Mutations in a minibinder designed against a ribonuclease P protein component

Target, the ribonuclease P protein component from Candidatus Levybacteria: MFKKGLRLPKSTKFTKENQISSSFFLIKIAENGTDFNRFGVIVSKKIDKRATVRNRIKRQIRHCVEENKNDLPIGRDILILVRNDIKNKETKEICKSIAEIFRKIK

Starting design, a minibinder of 84 residues: GISAQEAFKEMIAAGKKMEKMSEKEAAKYGRNLLKDLENRGFDFDKDLKLLSKDEIKSLGRFARFMRYGDDVSDDFLAAFYTLQ

Here is the predicted structure of the unmutated complex.
């Protein structure tokens, strides 16, 4: 879980026009009117029924977000939805995917 | 079981009630409704697809109150944002 000030608020509205799909992720982006970025991660039971595995995946993704967040423009709300099973992927591979997506966000 | 249209109407009504609640109360209320719908046979992945684009968009009012990281809320939000 991201720190309280960096978590997506309830008010964020996403649209299909502002999203990026990859093999691992669907990432939705919205402008938020602030000078900082906010993040959310969703890992459903379709990925793995075990909460321990889903929580590990969330921790890996949060680490990768922290490593790459400075490549983002200011004031974005970013939702990261895991689409495919990444439980056996190394953190380095996950972070490479996140870095590539973040470079596409304007 | 519950139909997609019946579940849709319940989620819309819940969203309206949740606007009058605190953040914590609204998240709990919505989570309990999602558990109830699931127990009554609603399948988030299969049955949300039966709703129209406009109906899915209308669920945004309800969806925005769900907390990320809650198991049933994540299951719903994954299906919702896949369609939204």

The site on the target is a patch of β-strand, including Ile42, Leu79 and Leu81, bordered by lysine-rich loops and by helical Arg54 and Lys58. The binder approaches it mainly through its fifth helix and the preceding loop, with Tyr68 and Tyr81 against hydrophobic side chains and several aspartates paired with basic ones. All structures and binding outcomes here are computed predictions, not measurements. Each trial is compared with the template, the best design up to that point.

Trial 1 makes E23W in the binder's second helix, and predicted affinity falls sharply. Glu23 rests against target Lys10, whereas the tryptophan variant cannot be placed reliably on the target. A bulky, uncharged ring probably suits this spot poorly, although there is no dependable complex to confirm it.

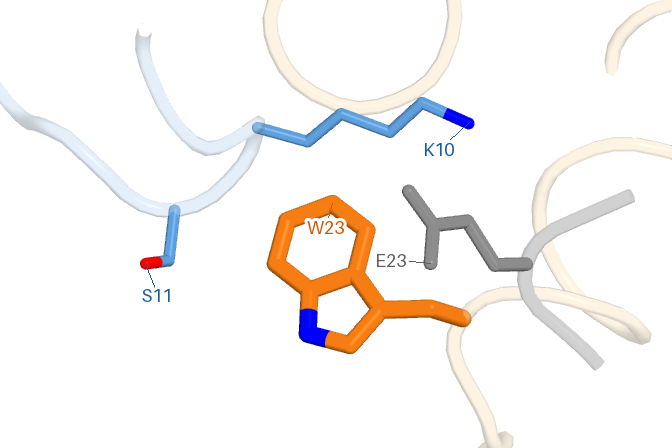
E23W beside target Lys10 and Ser11, with the old side chain gray, the new one orange and target residues blue. The close-ups each come from a single predicted structure, whose polar contacts are dashed; the description keeps to bonds found in a majority of the models.

Trial 2 tries E23D, which is predicted to strengthen binding. Asp23 keeps the contact with target Lys10 and adds a salt bridge, suggesting that the shorter side chain positions its charge better. Elsewhere, binder Tyr81 gains contact with target Leu81, and the backbone of binder Gln84 hydrogen-bonds to target Lys28. E23D enters the template.

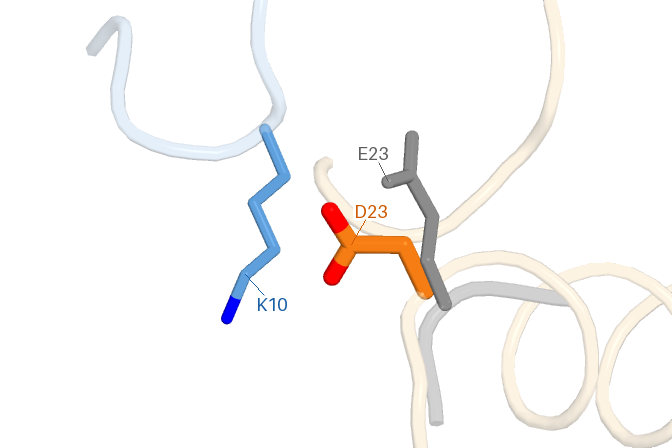
E23D and target Lys10.

Trial 3 introduces R67D in the loop after the fourth helix, and computed binding goes down steeply. Arg67 has no persistent contact with the target, and the variant yields no trustworthy complex. An acid might seem well matched to so basic a surface, and the contacts do not explain the loss.

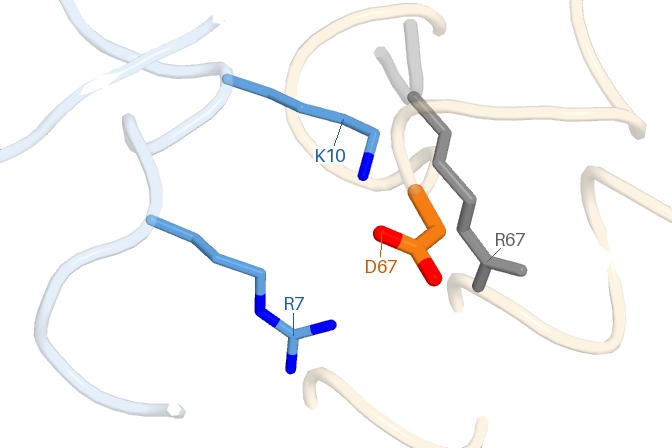
R67D with target Arg7 and Lys10.

In trial 4, S73A in the fifth helix improves predicted binding. Neither residue makes lasting contact with the target, and binder Tyr81 even loses its contact with target Leu81. Alanine favors helices more than serine does, so the benefit may come from a steadier binding helix. The mutation is kept.

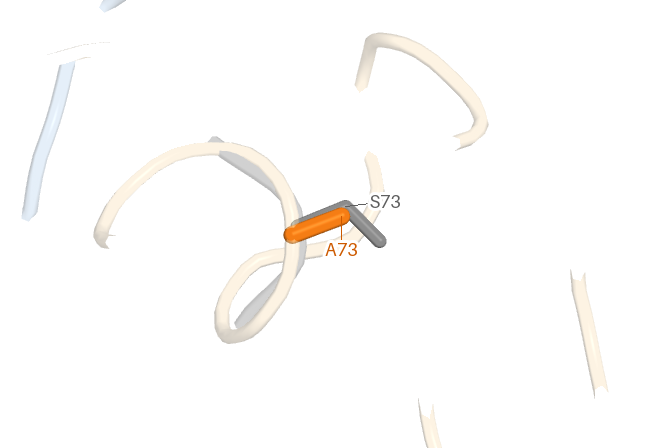
S73A, with no target residue near enough to be drawn.

Trial 5 combines D71V, A78R, Y81R and L83S, and the variant ranks far lower, with no reliable binding position. In the template, binder Tyr81 lies against target Phe14, Lys28 and Leu79, Ala78 grazes the strands, Asp71 sits near target Lys45 and Arg54, and the Leu83 backbone bonds to target Lys16. Arginines facing a hydrophobic patch ringed by positive charge are a plausible cause, but no mutation is tested separately.

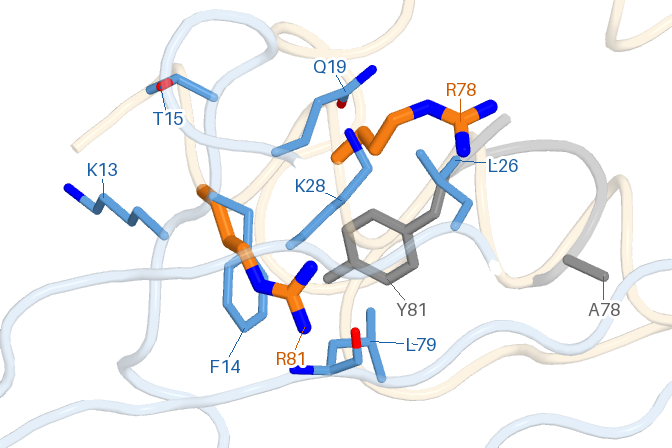
Y81R and A78R laid onto the earlier design's pose, with target residues including Phe14, Leu26, Lys28 and Leu79.

With F65L in the fourth helix, trial 6 leaves predicted binding essentially unchanged. Phe65 lies against target Lys10, which the smaller leucine only brushes, and binder Leu77 loses contact with target Ile42. The aromatic ring appears dispensable here. The template keeps Phe65.

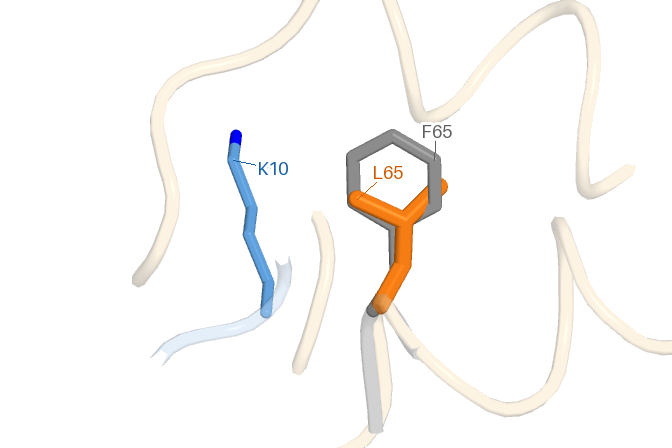
F65L next to target Lys10.

Trial 7 makes R64T, L77Y, A78V and Q84Y, and predicted affinity drops substantially. Thr64 lacks the arginine's hydrogen bond to the backbone of target Lys10 and its contact with Lys13. Tyr84 loses the backbone bond to target Lys28, and binder Phe65 leaves target Lys10. Tyr77 still meets target Ile42, and Val78 now presses on Ile42 and Ser44. Added bulk on the strands does not seem to compensate for the lost polar contacts, though the individual effects are unresolved.

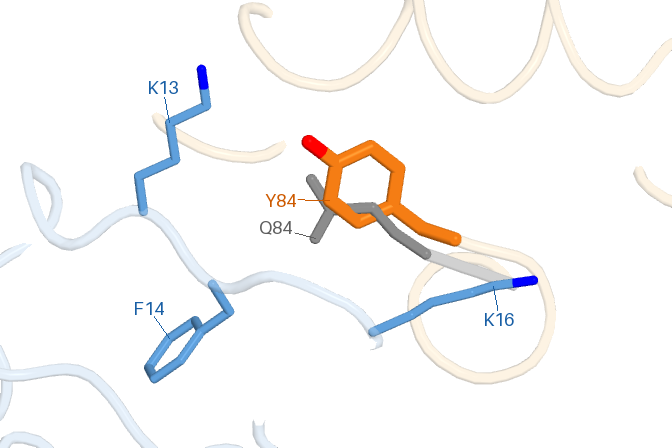
Q84Y with target Lys13, Phe14 and Lys16.

Trial 8 brings together R64S, F65D, D74F and D75R, which are predicted to weaken binding greatly. No credible complex emerges. The mutations replace binder Arg64 and Phe65, both against target Lys10, and remove the salt bridges from Asp74 to target Lys58 and from Asp75 to target Lys45. Losing these acids and putting an arginine opposite a lysine could explain the result, but the blame cannot be apportioned.

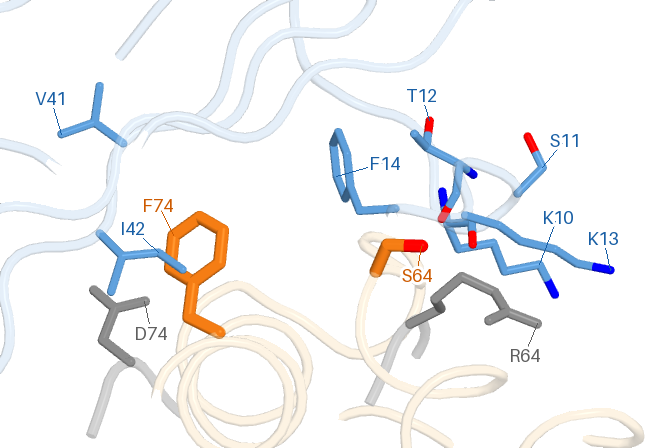
R64S and D74F laid onto the earlier design's pose, with target Lys10 through Phe14, Val41 and Ile42.

Trial 9 applies A27Q, F65L, M66I and R67D, and computed binding goes up. Asp67 forms a salt bridge with target Arg7 and rests against Lys10. Binder Tyr68 gives up target Leu79 but gains Gly40 and Arg7, bonding to the latter through its own backbone. Leu65 and Ile66 only skim target Lys10, and Gln27 makes no steady contact.

R67D alone was strongly unfavorable in trial 3, and F65L alone was neutral. The aspartate therefore seems to need the right surroundings, perhaps a loop reshaped by its neighbors or by the earlier S73A. All four mutations are carried forward.

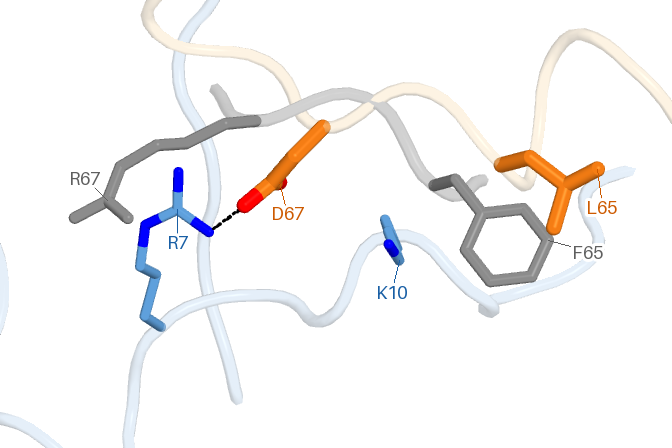
R67D and F65L with target Arg7 and Lys10.

In trial 10, G15A, E25D, T82I and Q84R together raise predicted affinity. Positions 15 and 25 make no steady target contact, Ile82 lightly touches target Lys16 and Leu26 much as threonine did, and Arg84 retains the backbone bond to target Lys28. Binder Asp71 loses contact with target Lys45, and binder Leu83 its bond to target Lys16. The contacts do not account for the gain, which might partly reflect alanine stabilizing the first helix. This variant becomes the template.

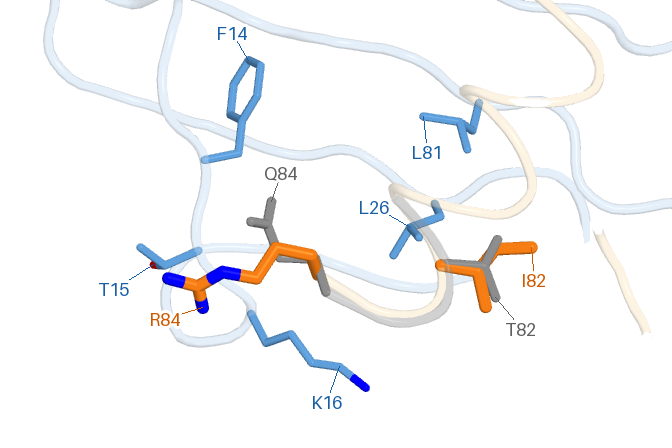
Q84R and T82I with target Phe14, Thr15, Lys16, Leu26 and Leu81.

Trial 11 tests R84M at the binder's C-terminus, and the variant ranks about level with the template. The backbone hydrogen bond to target Lys28 gives way to one with the backbone of Lys16. Both use the binder's main chain, which may be why the side chain matters little in this exchange. Arg84 stays.

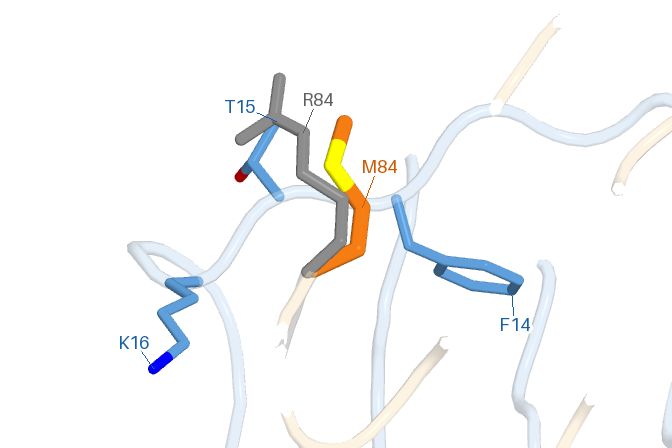
R84M near target Phe14, Thr15 and Lys16.

Trial 12 combines R64A, I66V, Y68L and D71E, and predicted binding is much reduced. Tyr68 contacts target Arg7, Leu8, Gly40 and Ile42 and hydrogen-bonds to Arg7 and Leu8, whereas Leu68 reaches only Ile42. Ala64 trades target Ser11 and Lys13 for Lys10, Val66 makes no steady contact, and binder Asp67 loses its salt bridge. Glu71 adds a bridge to target Lys45, but the net loss suggests that the loop's grip matters more.

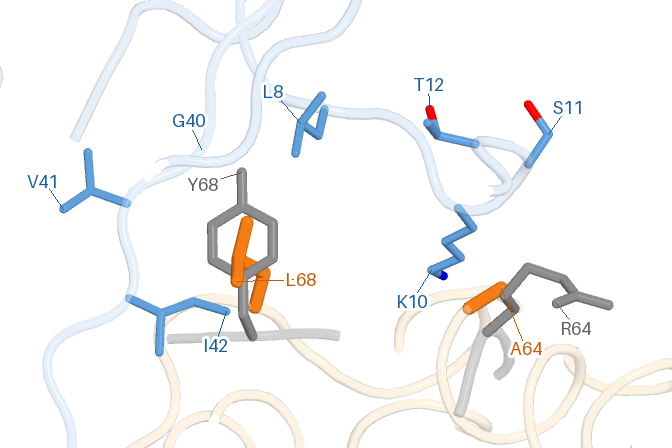
Y68L and R64A with target Leu8, Lys10 through Thr12 and Gly40 through Ile42.

Trial 13 makes L65F, I66A, L77I and I82Q, and computed binding falls a long way, leaving no dependable complex. The replaced residues touch the target only lightly: Leu65 and Ile66 at Lys10, Leu77 at Ile42 and Leu81, and Ile82 at Lys16 and Leu26. Such slight contacts do not explain the result. These hydrophobic residues may instead support the shape of the binder's loop and helix.

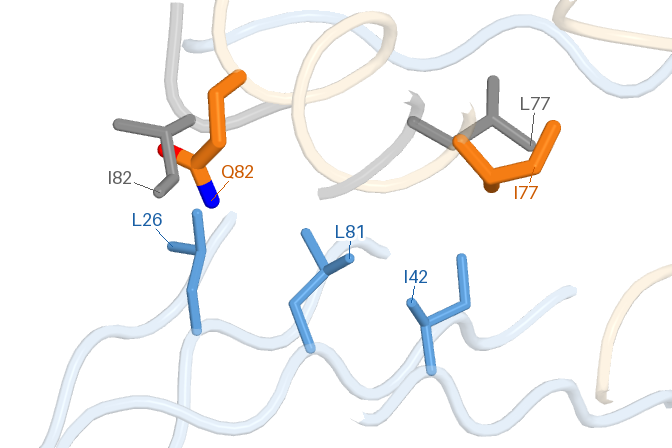
L77I and I82Q with target Leu26, Ile42 and Leu81.

Trial 14 introduces D74Q in the fifth helix, which is predicted to weaken binding. Gln74 still lies against target Ile42 and gains hydrogen bonds to the backbone of Val41 and Val43, but the salt bridge to Lys58 becomes a plain hydrogen bond. Binder Asp67 also loses target Arg7 and Lys10, and binder Tyr68 its bond to Arg7. The longer, neutral side chain may shift how the loop sits.

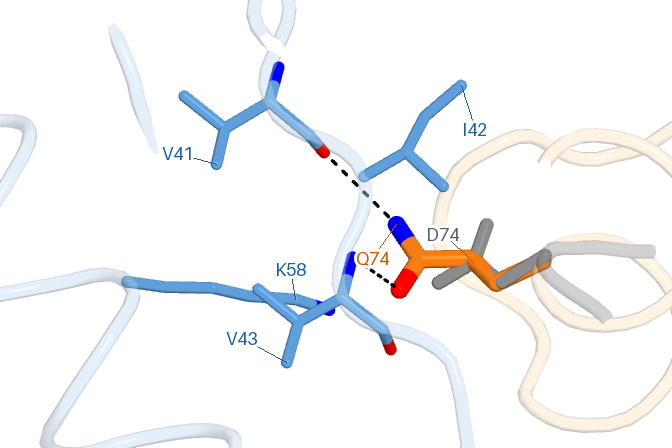
D74Q with target Val41, Ile42, Val43 and Lys58.

With I66V, D67S, Y68P and R84Q in trial 15, predicted affinity falls markedly. Val66 and Ser67 make no steady target contact, so the bridge to Arg7 is gone. Pro68, which has neither an aromatic ring nor a backbone NH, keeps only target Ile42. Gln84 hydrogen-bonds to target Lys28, but binder Tyr81 loses its own bond to that lysine. As in trial 12, the result is consistent with the loop being an anchor.

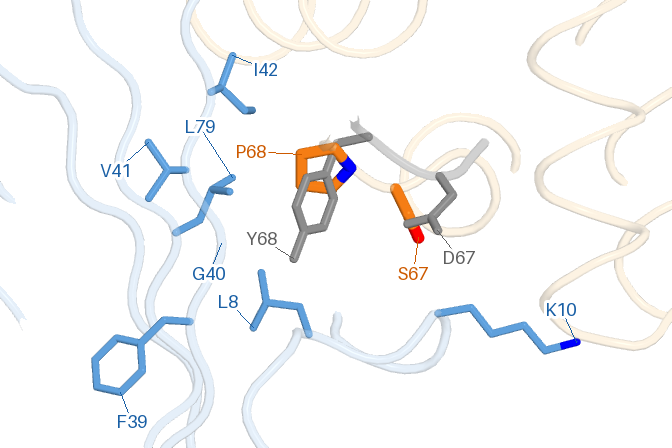
Y68P and D67S with target Leu8, Lys10, Phe39 through Ile42 and Leu79.

Trial 16 makes D23E, I66M, D67K and R84Q, and the variant ranks well below the template. Glu23 touches target Lys10 without a salt bridge, in keeping with trial 2. Met66 and Lys67 make no lasting contact, binder Tyr68 lets go of target Arg7, and Gln84 bonds to the backbone of target Phe14 instead of to Lys28. The lost charge pairs probably outweigh new contacts elsewhere, such as that from the backbone of binder Gly69 to target Lys58.

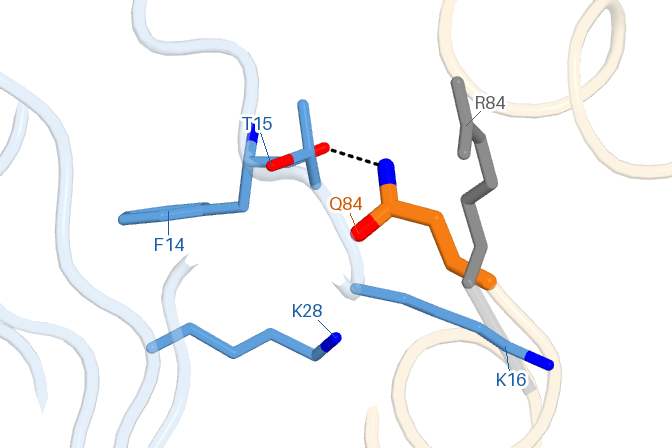
R84Q with target Phe14, Thr15, Lys16 and Lys28.

In trial 17, D74E reduces predicted binding severely. Glu74 keeps the salt bridge to target Lys58 and bonds to the backbone of Val43, but no longer lies against Ile42. Binder Asp67 again loses target Arg7 and Lys10. Since glutamine and glutamate both lower predicted affinity, charge alone is insufficient, and aspartate's short reach probably matters.

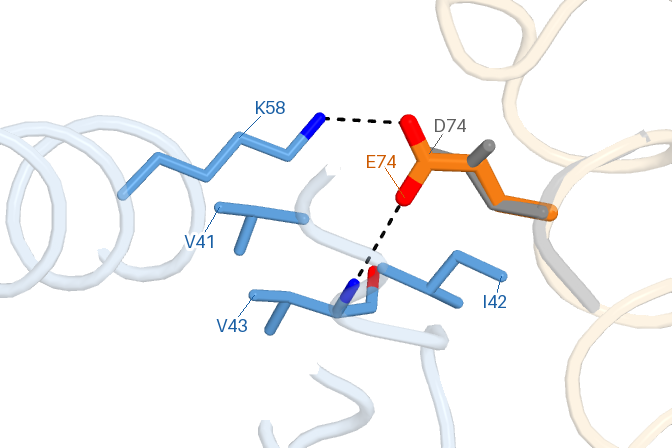
D74E with target Val41, Ile42, Val43 and Lys58.

The best design overall is that of trial 10, which carries G15A, E23D, E25D, A27Q, F65L, M66I, R67D, S73A, T82I and Q84R. It has a confidently modeled interface and is predicted to bind far better than the starting design.

Final design: GISAQEAFKEMIAAAKKMEKMSDKDAQKYGRNLLKDLENRGFDFDKDLKLLSKDEIKSLGRFARLIDYGDDVADDFLAAFYILR

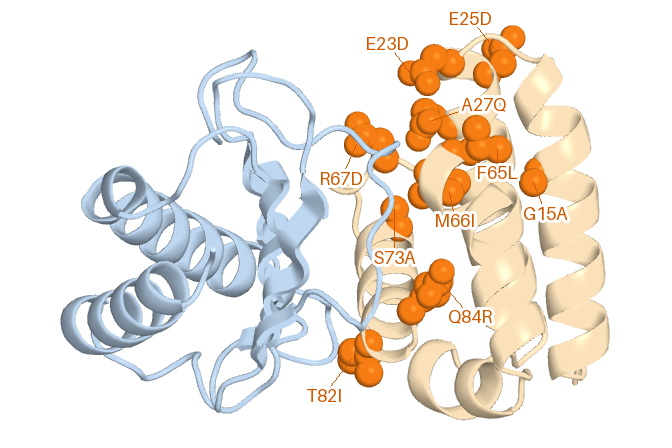
The whole final complex, with the target pale blue, the binder pale orange and side chains that differ from the start as orange spheres.

The predictions favor a binder that covers this target's hydrophobic patch with tyrosines and meets its basic rim with aspartates. Binder Tyr68 spans target Arg7, Leu8, Gly40 and Ile42, while Tyr81 covers Phe14, Lys28, Leu79 and Leu81, although both were replaced only alongside other residues. Binder Asp23, Asp45, Asp67, Asp71, Asp74 and Asp75 pair with target Lys10, Lys46, Arg7, Arg54, Lys58 and Lys45, respectively. Single mutations support aspartate over glutamate at 23 and 74, and alanine over serine at 73. Asp67 is favored only in context, here with Leu65 and Ile66 beside it. Every variant that replaces Arg64 ranks lower, always with other mutations present, while position 84 tolerates arginine or methionine.

The predictions argue against tryptophan at 23, longer side chains at 74 and smaller ones at 68. They also caution against sets of mutations that put positive charge opposite the rim or the strands, or that trim the hydrophobic residues around the binding loop and helix.